Mutational analysis of an antibody Fv designed against the helicase loader DnaB

The site on the replicative DNA helicase loader DnaB from Bacillales posed a problem of mixed chemistry. Its mostly helical surface placed leucine, phenylalanine and tyrosine side chains among acidic and basic residues, so a binder had to cover nonpolar groups while accommodating charges of both signs. All structures and outcomes described here came from computational prediction, not laboratory measurement.

Target sequence: MLNLLNDPDFMQKCETVSPLDMVKYLTGGNIRGLEKIALGALANRKQLPPNVVNVLIVYFFSTFANKVYDRNDLARLYDYWASNHVYSFGKAQEMTAEDIEKVLAGLK

Starting Fv: VH: QVQLVQSGAEVKKPGASVKVSCKASGYTFTKYAINWVRQAPRQGLEWMGMINPKDGDTRYAQKFKDRVTMTRDTSTSTVYMELSSLRSEDTAVYYCARGTTTELLFYLDYWGQGTLVTVSS VL: DIVMTQTPLSLSVTPGQPASISCRSSESIRQNRIFIPFYWYLHKPGQPPQLLIYLASFLKSGVPDRFSGSGSGTDFTLKISRVEAEDVGVYYCMQSVDGLYTFGGGTKVEIK

Modelled complex:
Amino acid sequence: MLNLLNDPDFMQKCETVSPLDMVKYLTGGNIRGLEKIALGALANRKQLPPNVVNVLIVYFFSTFANKVYDRNDLARLYDYWASNHVYSFGKAQEMTAEDIEKVLAGLK
Amino acid sequence: QVQLVQSGAEVKKPGASVKVSCKASGYTFTKYAINWVRQAPRQGLEWMGMINPKDGDTRYAQKFKDRVTMTRDTSTSTVYMELSSLRSEDTAVYYCARGTTTELLFYLDYWGQGTLVTVSS
Amino acid sequence: DIVMTQTPLSLSVTPGQPASISCRSSESIRQNRIFIPFYWYLHKPGQPPQLLIYLASFLKSGVPDRFSGSGSGTDFTLKISRVEAEDVGVYYCMQSVDGLYTFGGGTKVEIK
């Protein structure tokens, strides 16, 4: 589990901040390149509640901080969580115990 | 509640070594790094290094790399910082502070009370 | 090493007025794709340092919302919208790129 998601203060931010504001705060309002494309793929997706989307974003980019990923991988993980009915913050936290790299490999 | 309790003030002569302890309680000792930060009189904060208590792995600031050693005793939940070849400019308050064990995100959330080390001839 | 330069070195502020503190780094502060490992601390007299802002712009819980942080790259700013007597102390920026940490030199804030 990510050290950010172990921090009670940051977990509260995930619970209460909109995904738009979360991205703005994480990036200082400046995001470009592959990350912009990956996050943009979520714009038309509305199945997951905002606090779950925040956990997804933080977990994904923390996991792939120094690793290669496909521009569609964030959206694939979103759709996987949606298909598993990840509709609460608590369920999203449980999902972060999975090996996201293995999950994504199985989805491709 | 998280607590970091440090050993008491020390007076040393130039050339000696000092070993400061930091006893942690109120959390799982091996899940968080312990950092050492010092502040000389009328000066700013200066990070010295950190230790991961799970495996004992350390990182030292370049300035201190040849003189500092950090160790831990998991059975007592205690971290030690030893600074050798002391000089008068090493007179400072030394703090231990809890941080994360990964390099992705880092901040120091709980601090010890500080240990004054005075180096004088 | 990344050098963190704070300006001004000190501020004397009338209560209720705004204050702004700048921190400039010798290199761009970016750990990875989106995270900015940059922080603001306040060191009040007689207390250990306390975290105010993490990841450049996130306000630590319990810190009054008159504090805000902004910036990216090499230029970062801490703002206090209305300075109060309890805000007296020395403010430090800190970066943590690659797990090697440096503090800025500090900015002393006093009440006029």
């Amino acid at each position: 589990m990510l050290n950010l998601l172990n921090d009670p203060d940051f977990m509260q931010k995930c619970e209460t901040v909109s995904p738009l504001d979360m991205v703005k705060y994480l990036t200082g309002g400046n995001i470009r390149g592959l990350e912009k494309i990956a996050l943009g793929a979520l714009a038309n997706r509305k199945q997951l509640p905002p606090n779950v989307v925040n956990v997804l974003i933080v977990y994904f980019f923390s996991t792939f901080a120094n690793k290669v990923y496909d521009r569609n991988d964030l959206a694939r993980l979103y759709d996987y969580w949606a298909s598993n009915h990840v509709y609460s913050f608590g369920k999203a936290q449980e999902m972060t115990a999975e090996d996201i790299e293995k999950v994504l490999a199985g989805l491709k | 509640q998280v607590q970091l309790v440090q050993s008491g003030a020390e007076v040393k002569k130039p050339g000696a070594s000092v070993k400061v302890s930091c006893k942690a309680s109120g959390y799982t000792f091996t899940k968080y790094a312990i950092n050492w930060v010092r502040q000389a009189p009328r000066q700013g904060l200066e990070w010295m290094g950190m230790i991961n208590p799970k495996d004992g792995d350390t990182r030292y600031a370049q300035k201190f790399k040849d003189r500092v050693t950090m160790t831990r005793d998991t059975s007592t939940s205690t971290v030690y910082m030893e600074l050798s070849s002391l000089r008068s400019e090493d007179t400072a308050v030394y703090y231990c502070a809890r941080g994360t064990t990964t390099e992705l995100l880092f901040y120091l959330d709980y601090w010890g009370q500080g240990t004054l080390v005075t180096v004088s001839s | 090493d990344i050098v963190m330069t704070q300006t001004p070195l000190s501020l004397s502020v009338t209560p209720g007025q705004p204050a702004s503190i700048s921190c400039r780094s010798s290199e761009s502060i970016r750990q990875n794709r989106i995270f900015i490992p940059f922080y603001w601390y306040l060191h009040k007299p007689g207390q250990p340092p306390q975290l105010l802002i993490y990841l450049a712009s996130f306000l630590k819980s319990g810190v009054p919302d008159r504090f805000s942080g902004s910036g990216s790259g090499t230029d970062f700013t801490l703002k206090i919208s209305r300075v109060e007597a309890e805000d007296v102390g020395v403010y430090y920026c800190m970066q943590s790129v690659d797990g090697l940490y440096t503090f800025g030199g500090g900015t002393k804030v006093e009440i006029k």

Residues were numbered sequentially along each chain, not by an antibody numbering scheme. In the starting model, CDR-L1 lay against target Leu4, Leu26, Glu35 and Phe61, while CDR-L2 met target Asp9, Phe10, Lys13 and Tyr25. CDR-H3 lay near the target's amino terminus. Each trial introduced a mutation into the best design so far, termed the reference, and was compared with it.

Trial 1. The heavy-chain Y107R variant was predicted to bind the target more strongly than the starting design. In CDR-H3, Tyr107 had packed against target Asp7 and formed a hydrogen bond with it. Arginine replaced these contacts with a salt bridge, and light-chain Arg33 also gained packing against target Phe61. A positive side chain probably complemented the carboxylate better than the neutral phenol had. This variant became the reference.

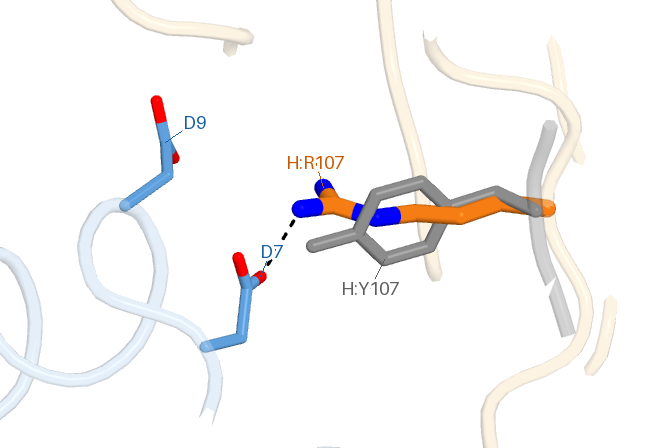
Heavy-chain Y107R, with the old side chain in gray, the new one in orange, and target Asp7 and Asp9 in blue. Dashes in these pictures mark polar contacts in a single prediction; the text follows the consensus of the predictions, so the two can differ.

Trial 2. In a comparison of light-chain I34F with the reference, the predicted binding advantage went to the reference. Ile34, in CDR-L1, had contacted target Leu26, Thr27, Glu35 and Phe61, and phenylalanine kept these partners while adding Ala65. However, neighboring light-chain Arg33 lost its packing against target Phe61 and its hydrogen bonds to the backbone of Phe64 and Lys67. It bonded instead to the backbone of target Asn30, close to the like-charged target Arg32. The larger ring apparently fitted at its neighbor's expense, and it was not retained.

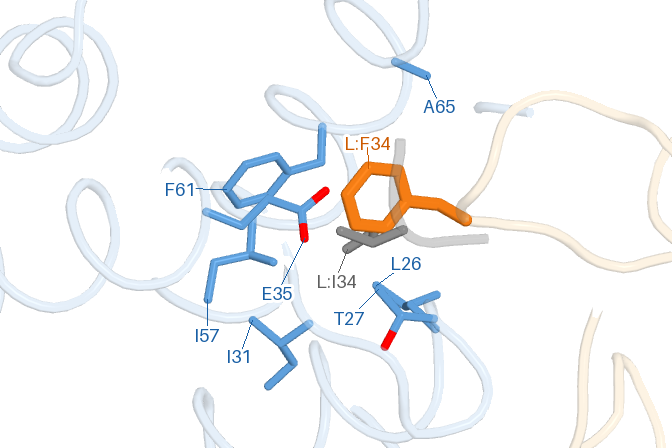
Light-chain I34F among target Leu26, Thr27, Glu35, Phe61 and Ala65.

Trial 3. With light-chain S61Y, predicted binding to the target worsened. Ser61, in CDR-L2, had hydrogen-bonded to target Asp9 through both its backbone and its side chain. Tyrosine kept only the backbone bond and rested against target Gln12, while light-chain Ser57 gained packing with target Tyr25. The added packing seemingly did not compensate for removing a small hydroxyl group from beside the carboxylate. Serine was kept.

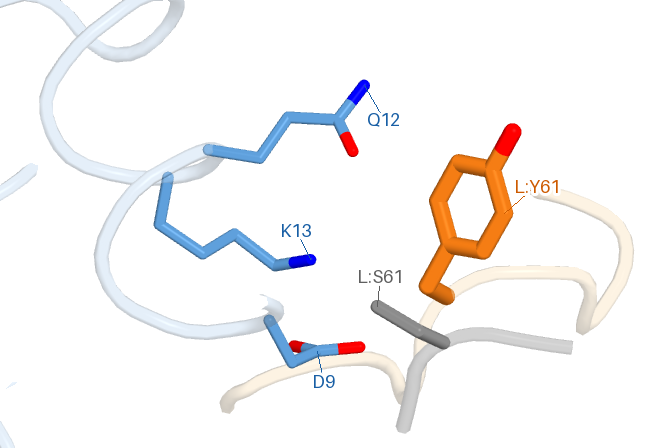
Light-chain S61Y beside target Asp9, Gln12 and Lys13.

Trial 4. All told, the light-chain L55F variant was computed to bind more weakly than the reference. Both leucine and phenylalanine at this CDR-L2 position packed against target Leu4, so the contacts did not explain the decline. A flat, bulky ring may have suited the space less well than a branched aliphatic chain. The reference was unchanged.

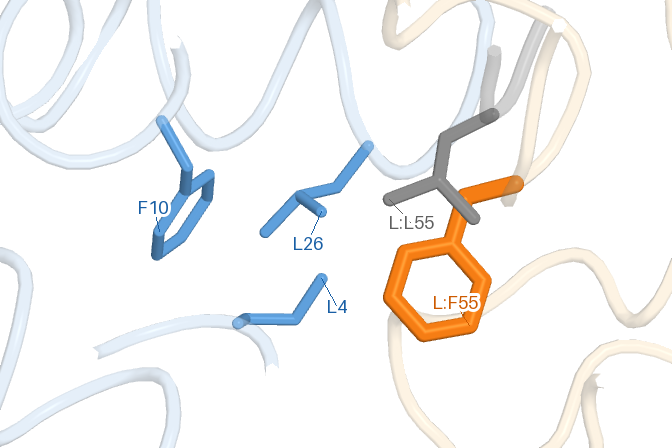
Light-chain L55F with target Leu4, Phe10 and Leu26.

Trial 5. Light-chain F58W against the reference gave a large predicted advantage to the reference. Phe58, in CDR-L2, had nestled among target Phe10, Lys13, Met22, Tyr25 and Leu26, a largely nonpolar setting suited to a phenyl ring. The tryptophan variant could not be placed on the target with confidence, so its contacts could not be assigned. The indole was possibly too large for this pocket, and phenylalanine was retained.

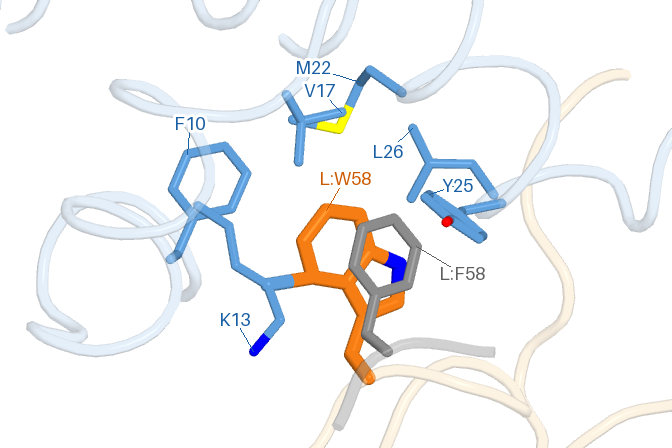
Light-chain F58W with target Phe10, Lys13, Val17, Met22, Tyr25 and Leu26.

Trial 6. In the case of light-chain I36N, modelled binding became much worse. Ile36, in CDR-L1, had leaned on target Thr27, whereas asparagine made no persistent contact, and the Fv shifted on the target. Light-chain Arg33 lost packing with target Glu35 and Phe61 and its bond to the Phe64 backbone, moving toward target Asn30 and Arg32. Heavy-chain Leu105 gained contact with target Asp7. The nonpolar isoleucine probably helped seat the loop in a way that a polar amide could not. The mutation was discarded.

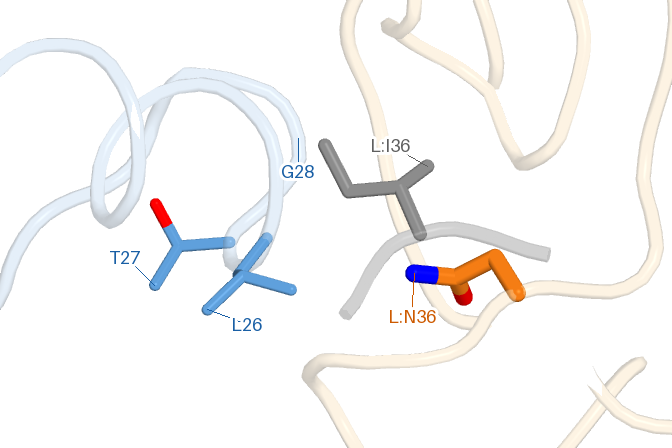
Light-chain I36N near target Leu26, Thr27 and Gly28.

Trial 7. The light-chain F35E variant was expected to bind the target more weakly. Phe35, in CDR-L1, had spanned target Leu4, Leu26, Phe61 and Ser62, but glutamate packed only against target Leu2. Light-chain Arg33 also lost contact with target Phe61, Tyr69 and the Lys67 backbone, and approached target Arg32. A carboxylate was presumably a poor substitute for a ring on this mainly hydrophobic patch. The reference stood.

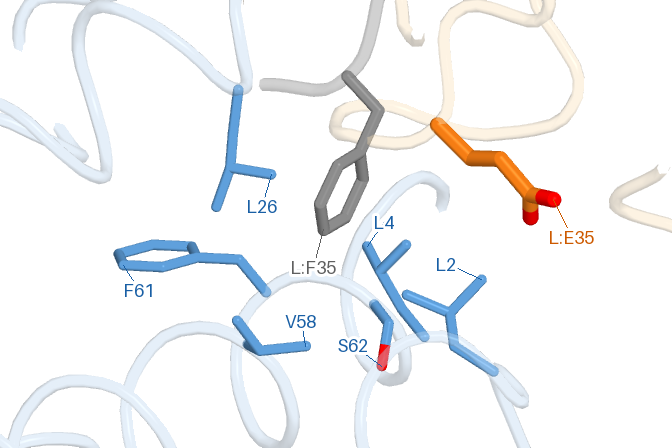
Light-chain F35E with target Leu2, Leu4, Leu26, Val58, Phe61 and Ser62.

Trial 8. Between light-chain F35S and the reference, predicted binding favored the reference by a wide margin. Serine only grazed target Leu26, giving up the broad packing of the ring. The loss extended along the loop, as light-chain Ile34 parted from target Thr27 and Glu35, and light-chain Ile36 from target Thr27, although heavy-chain Leu105 gained contact with target Asp7. A small polar residue likely left the patch uncovered and its neighbors unsupported. It was not carried forward.

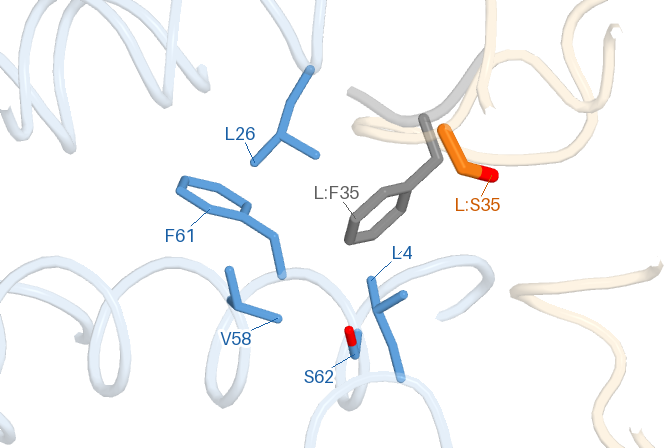
Light-chain F35S with target Leu4, Leu26, Val58, Phe61 and Ser62.

Trial 9. For light-chain F35I, computed binding declined. Isoleucine made only glancing contact with target Leu4 and Leu26, and the binding pose changed. Light-chain Arg33 exchanged its contacts with target Phe61, Phe64 and Lys67 for a bond to the Asn30 backbone near target Arg32, and heavy-chain Asp109 came close to the similarly charged target Asp7. Taken with the glutamate and serine results, this suggested that the position needed the reach and shape of the ring as well as hydrophobicity. Phenylalanine remained in place.

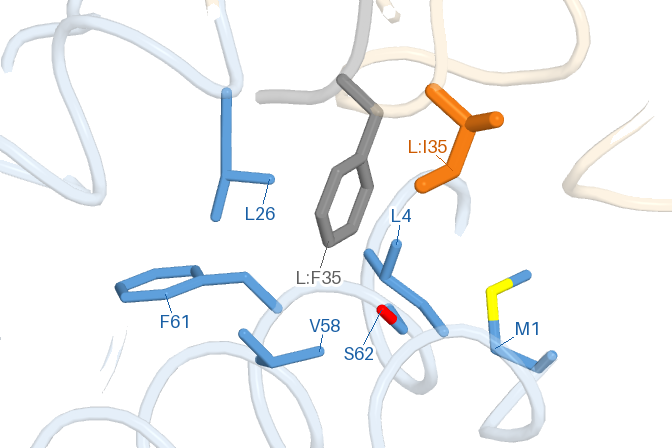
Light-chain F35I with target Met1, Leu4, Leu26, Val58, Phe61 and Ser62.

Trial 10. Overall, the light-chain L59R variant was predicted to bind more strongly than the reference. The backbone of Leu59, in CDR-L2, had formed a hydrogen bond with target Lys13. Arginine lost that bond and brought a positive charge near the same lysine, so the contacts did not account for the gain. A polar residue may have been preferable at a solvent-facing position, but this was conjecture. The variant, which also carried heavy-chain Y107R, became the reference.

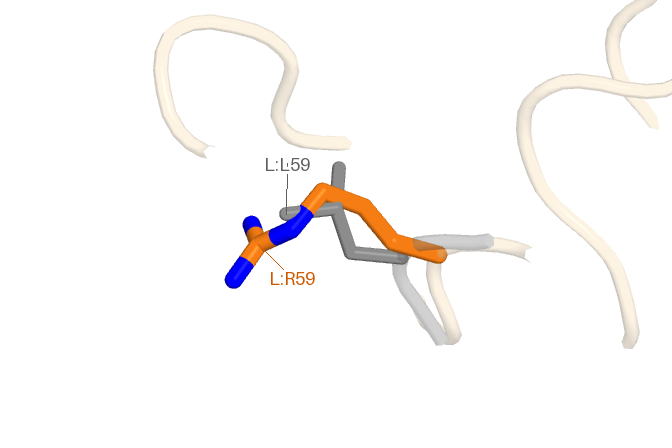
Light-chain L59R, with no target residue near enough to be drawn.

Trial 11. When light-chain I34F was compared with the new reference, the predicted advantage lay with the reference. Phenylalanine touched target Leu26, Thr27, Glu35 and Phe61, as isoleucine had, and light-chain Phe35 gained contact with target Ser62. As in trial 2, light-chain Arg33 lost its hold on target Phe61 and on the backbone of Phe64 and Lys67. The recurrence in a different background supported the inference that the ring displaced the adjacent arginine. Isoleucine was kept.

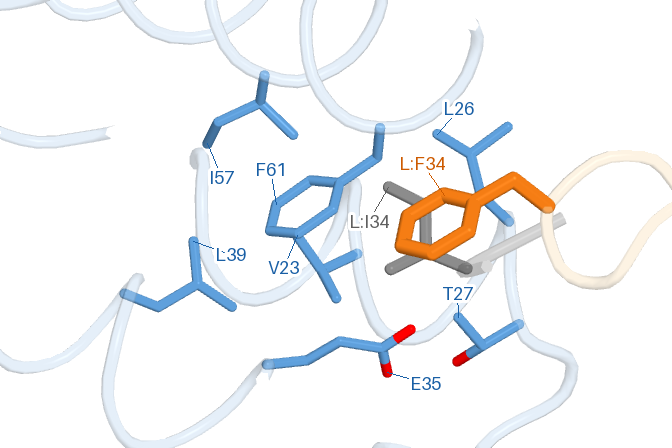
Light-chain I34F among target Val23, Leu26, Thr27, Glu35, Leu39, Ile57 and Phe61.

Trial 12. With heavy-chain T101S, predicted binding stayed about where it was. Thr101, in CDR-H3, had only brushed target Asn3, whereas serine formed a hydrogen bond with it. Such a bond at the edge of an interface may bring little net benefit, because water can satisfy both partners. The mutation was not adopted.

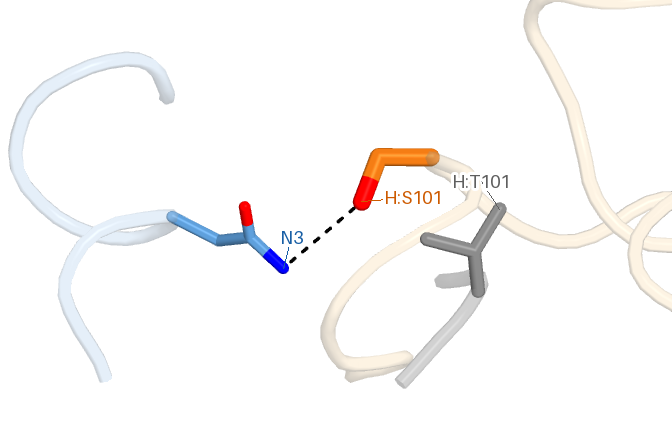
Heavy-chain T101S beside target Asn3, with the old binder superimposed on the new pose.

Trial 13. The light-chain I34M variant bound more weakly than the reference in the prediction. Methionine preserved packing with target Leu26, Thr27 and Phe61 but not Glu35, and light-chain Arg33 again lost its contacts with target Phe61, Phe64 and Lys67. Because a flexible chain and a rigid ring caused the same disturbance, the compact, beta-branched shape of isoleucine was probably what held this part of CDR-L1 in position. The reference was retained.

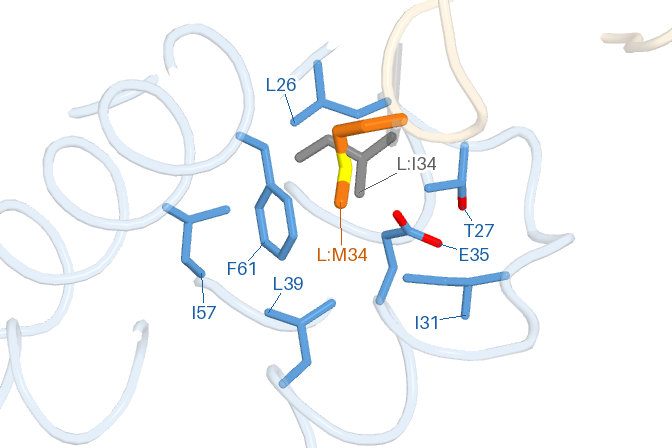
Light-chain I34M among target Leu26, Thr27, Ile31, Glu35, Leu39, Ile57 and Phe61.

Trial 14. Heavy-chain T102P and the reference were roughly tied in predicted binding. Although Thr102, in CDR-H3, had touched target Asn3 in the starting model, it had no lasting contact in the reference, and proline made none either. The position apparently tolerated a constrained backbone while contributing little to the interface. Threonine was kept.

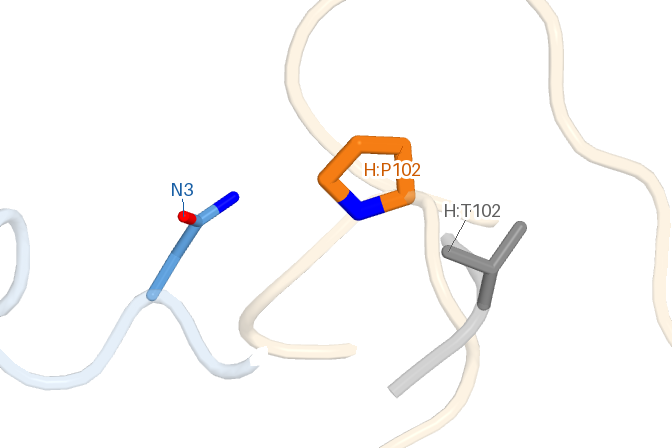
Heavy-chain T102P with target Asn3, shown with the old binder superimposed on the new pose.

Trial 15. As for light-chain L55V, modelled binding became much weaker. Leu55 had packed against target Leu4 and Phe10, whereas the shorter valine contacted target Leu26 instead. Light-chain Phe35 also lost packing with target Leu4 and Val58, and light-chain Arg33 with target Phe61. Together with trial 4, this suggested a space closely matched to leucine, with the loss of length being felt as far as CDR-L1. The mutation was rejected.

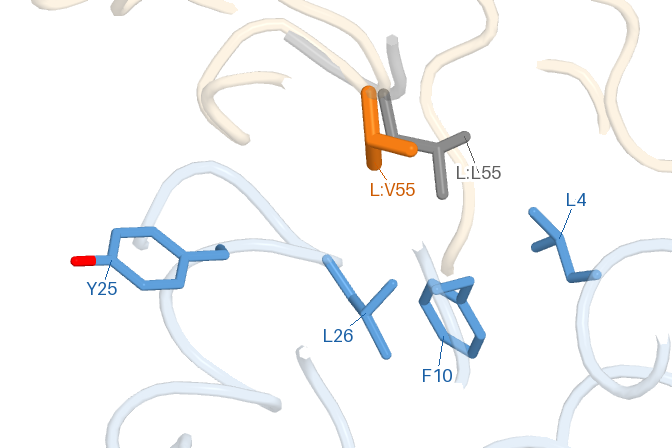
Light-chain L55V with target Leu4, Phe10, Tyr25 and Leu26.

The best design overall was that of trial 10, combining heavy-chain Y107R with light-chain L59R. It was predicted to bind far better than the starting Fv, and its interface was modelled with confidence.

Final Fv: VH: QVQLVQSGAEVKKPGASVKVSCKASGYTFTKYAINWVRQAPRQGLEWMGMINPKDGDTRYAQKFKDRVTMTRDTSTSTVYMELSSLRSEDTAVYYCARGTTTELLFRLDYWGQGTLVTVSS VL: DIVMTQTPLSLSVTPGQPASISCRSSESIRQNRIFIPFYWYLHKPGQPPQLLIYLASFRKSGVPDRFSGSGSGTDFTLKISRVEAEDVGVYYCMQSVDGLYTFGGGTKVEIK

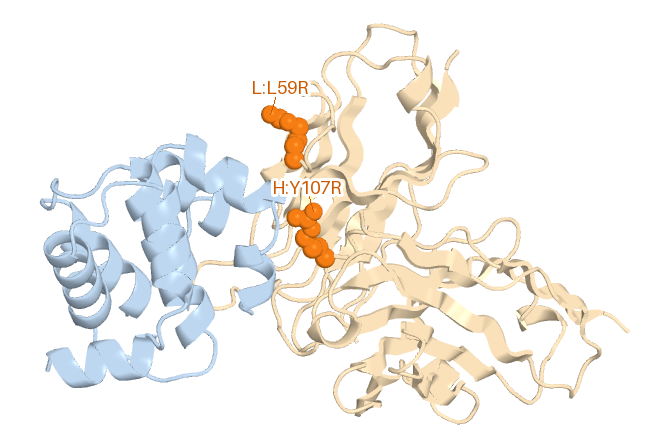
The whole final complex, with the target in pale blue, the binder in pale orange, and the side chains changed by heavy-chain Y107R and light-chain L59R as orange spheres.

The predictions favored a closely fitted nonpolar core supplied by the light chain. It comprised Phe35 against target Leu4, Leu26, Val58 and Phe61; Phe58 among target Phe10, Lys13, Met22, Tyr25 and Leu26; Leu55 against target Leu4 and Phe10; and Ile34 and Ile36 around target Thr27. Light-chain Arg33 formed a salt bridge with target Glu35 and hydrogen bonds to the target backbone at Phe64 and Lys67. It was never mutated, but the loss of its contacts in many poorer variants suggested that its placement was worth preserving.

Around this core, the predictions favored arginine at heavy-chain position 107, opposite target Asp7, and a small serine at light-chain position 61, beside target Asp9. They also preferred arginine at light-chain position 59, for reasons the contacts left unclear, and were indifferent to the mutations tried at heavy-chain positions 101 and 102. They disfavored enlarging, shortening or reshaping the core side chains, even with other hydrophobic residues, and placing polar or charged groups among them.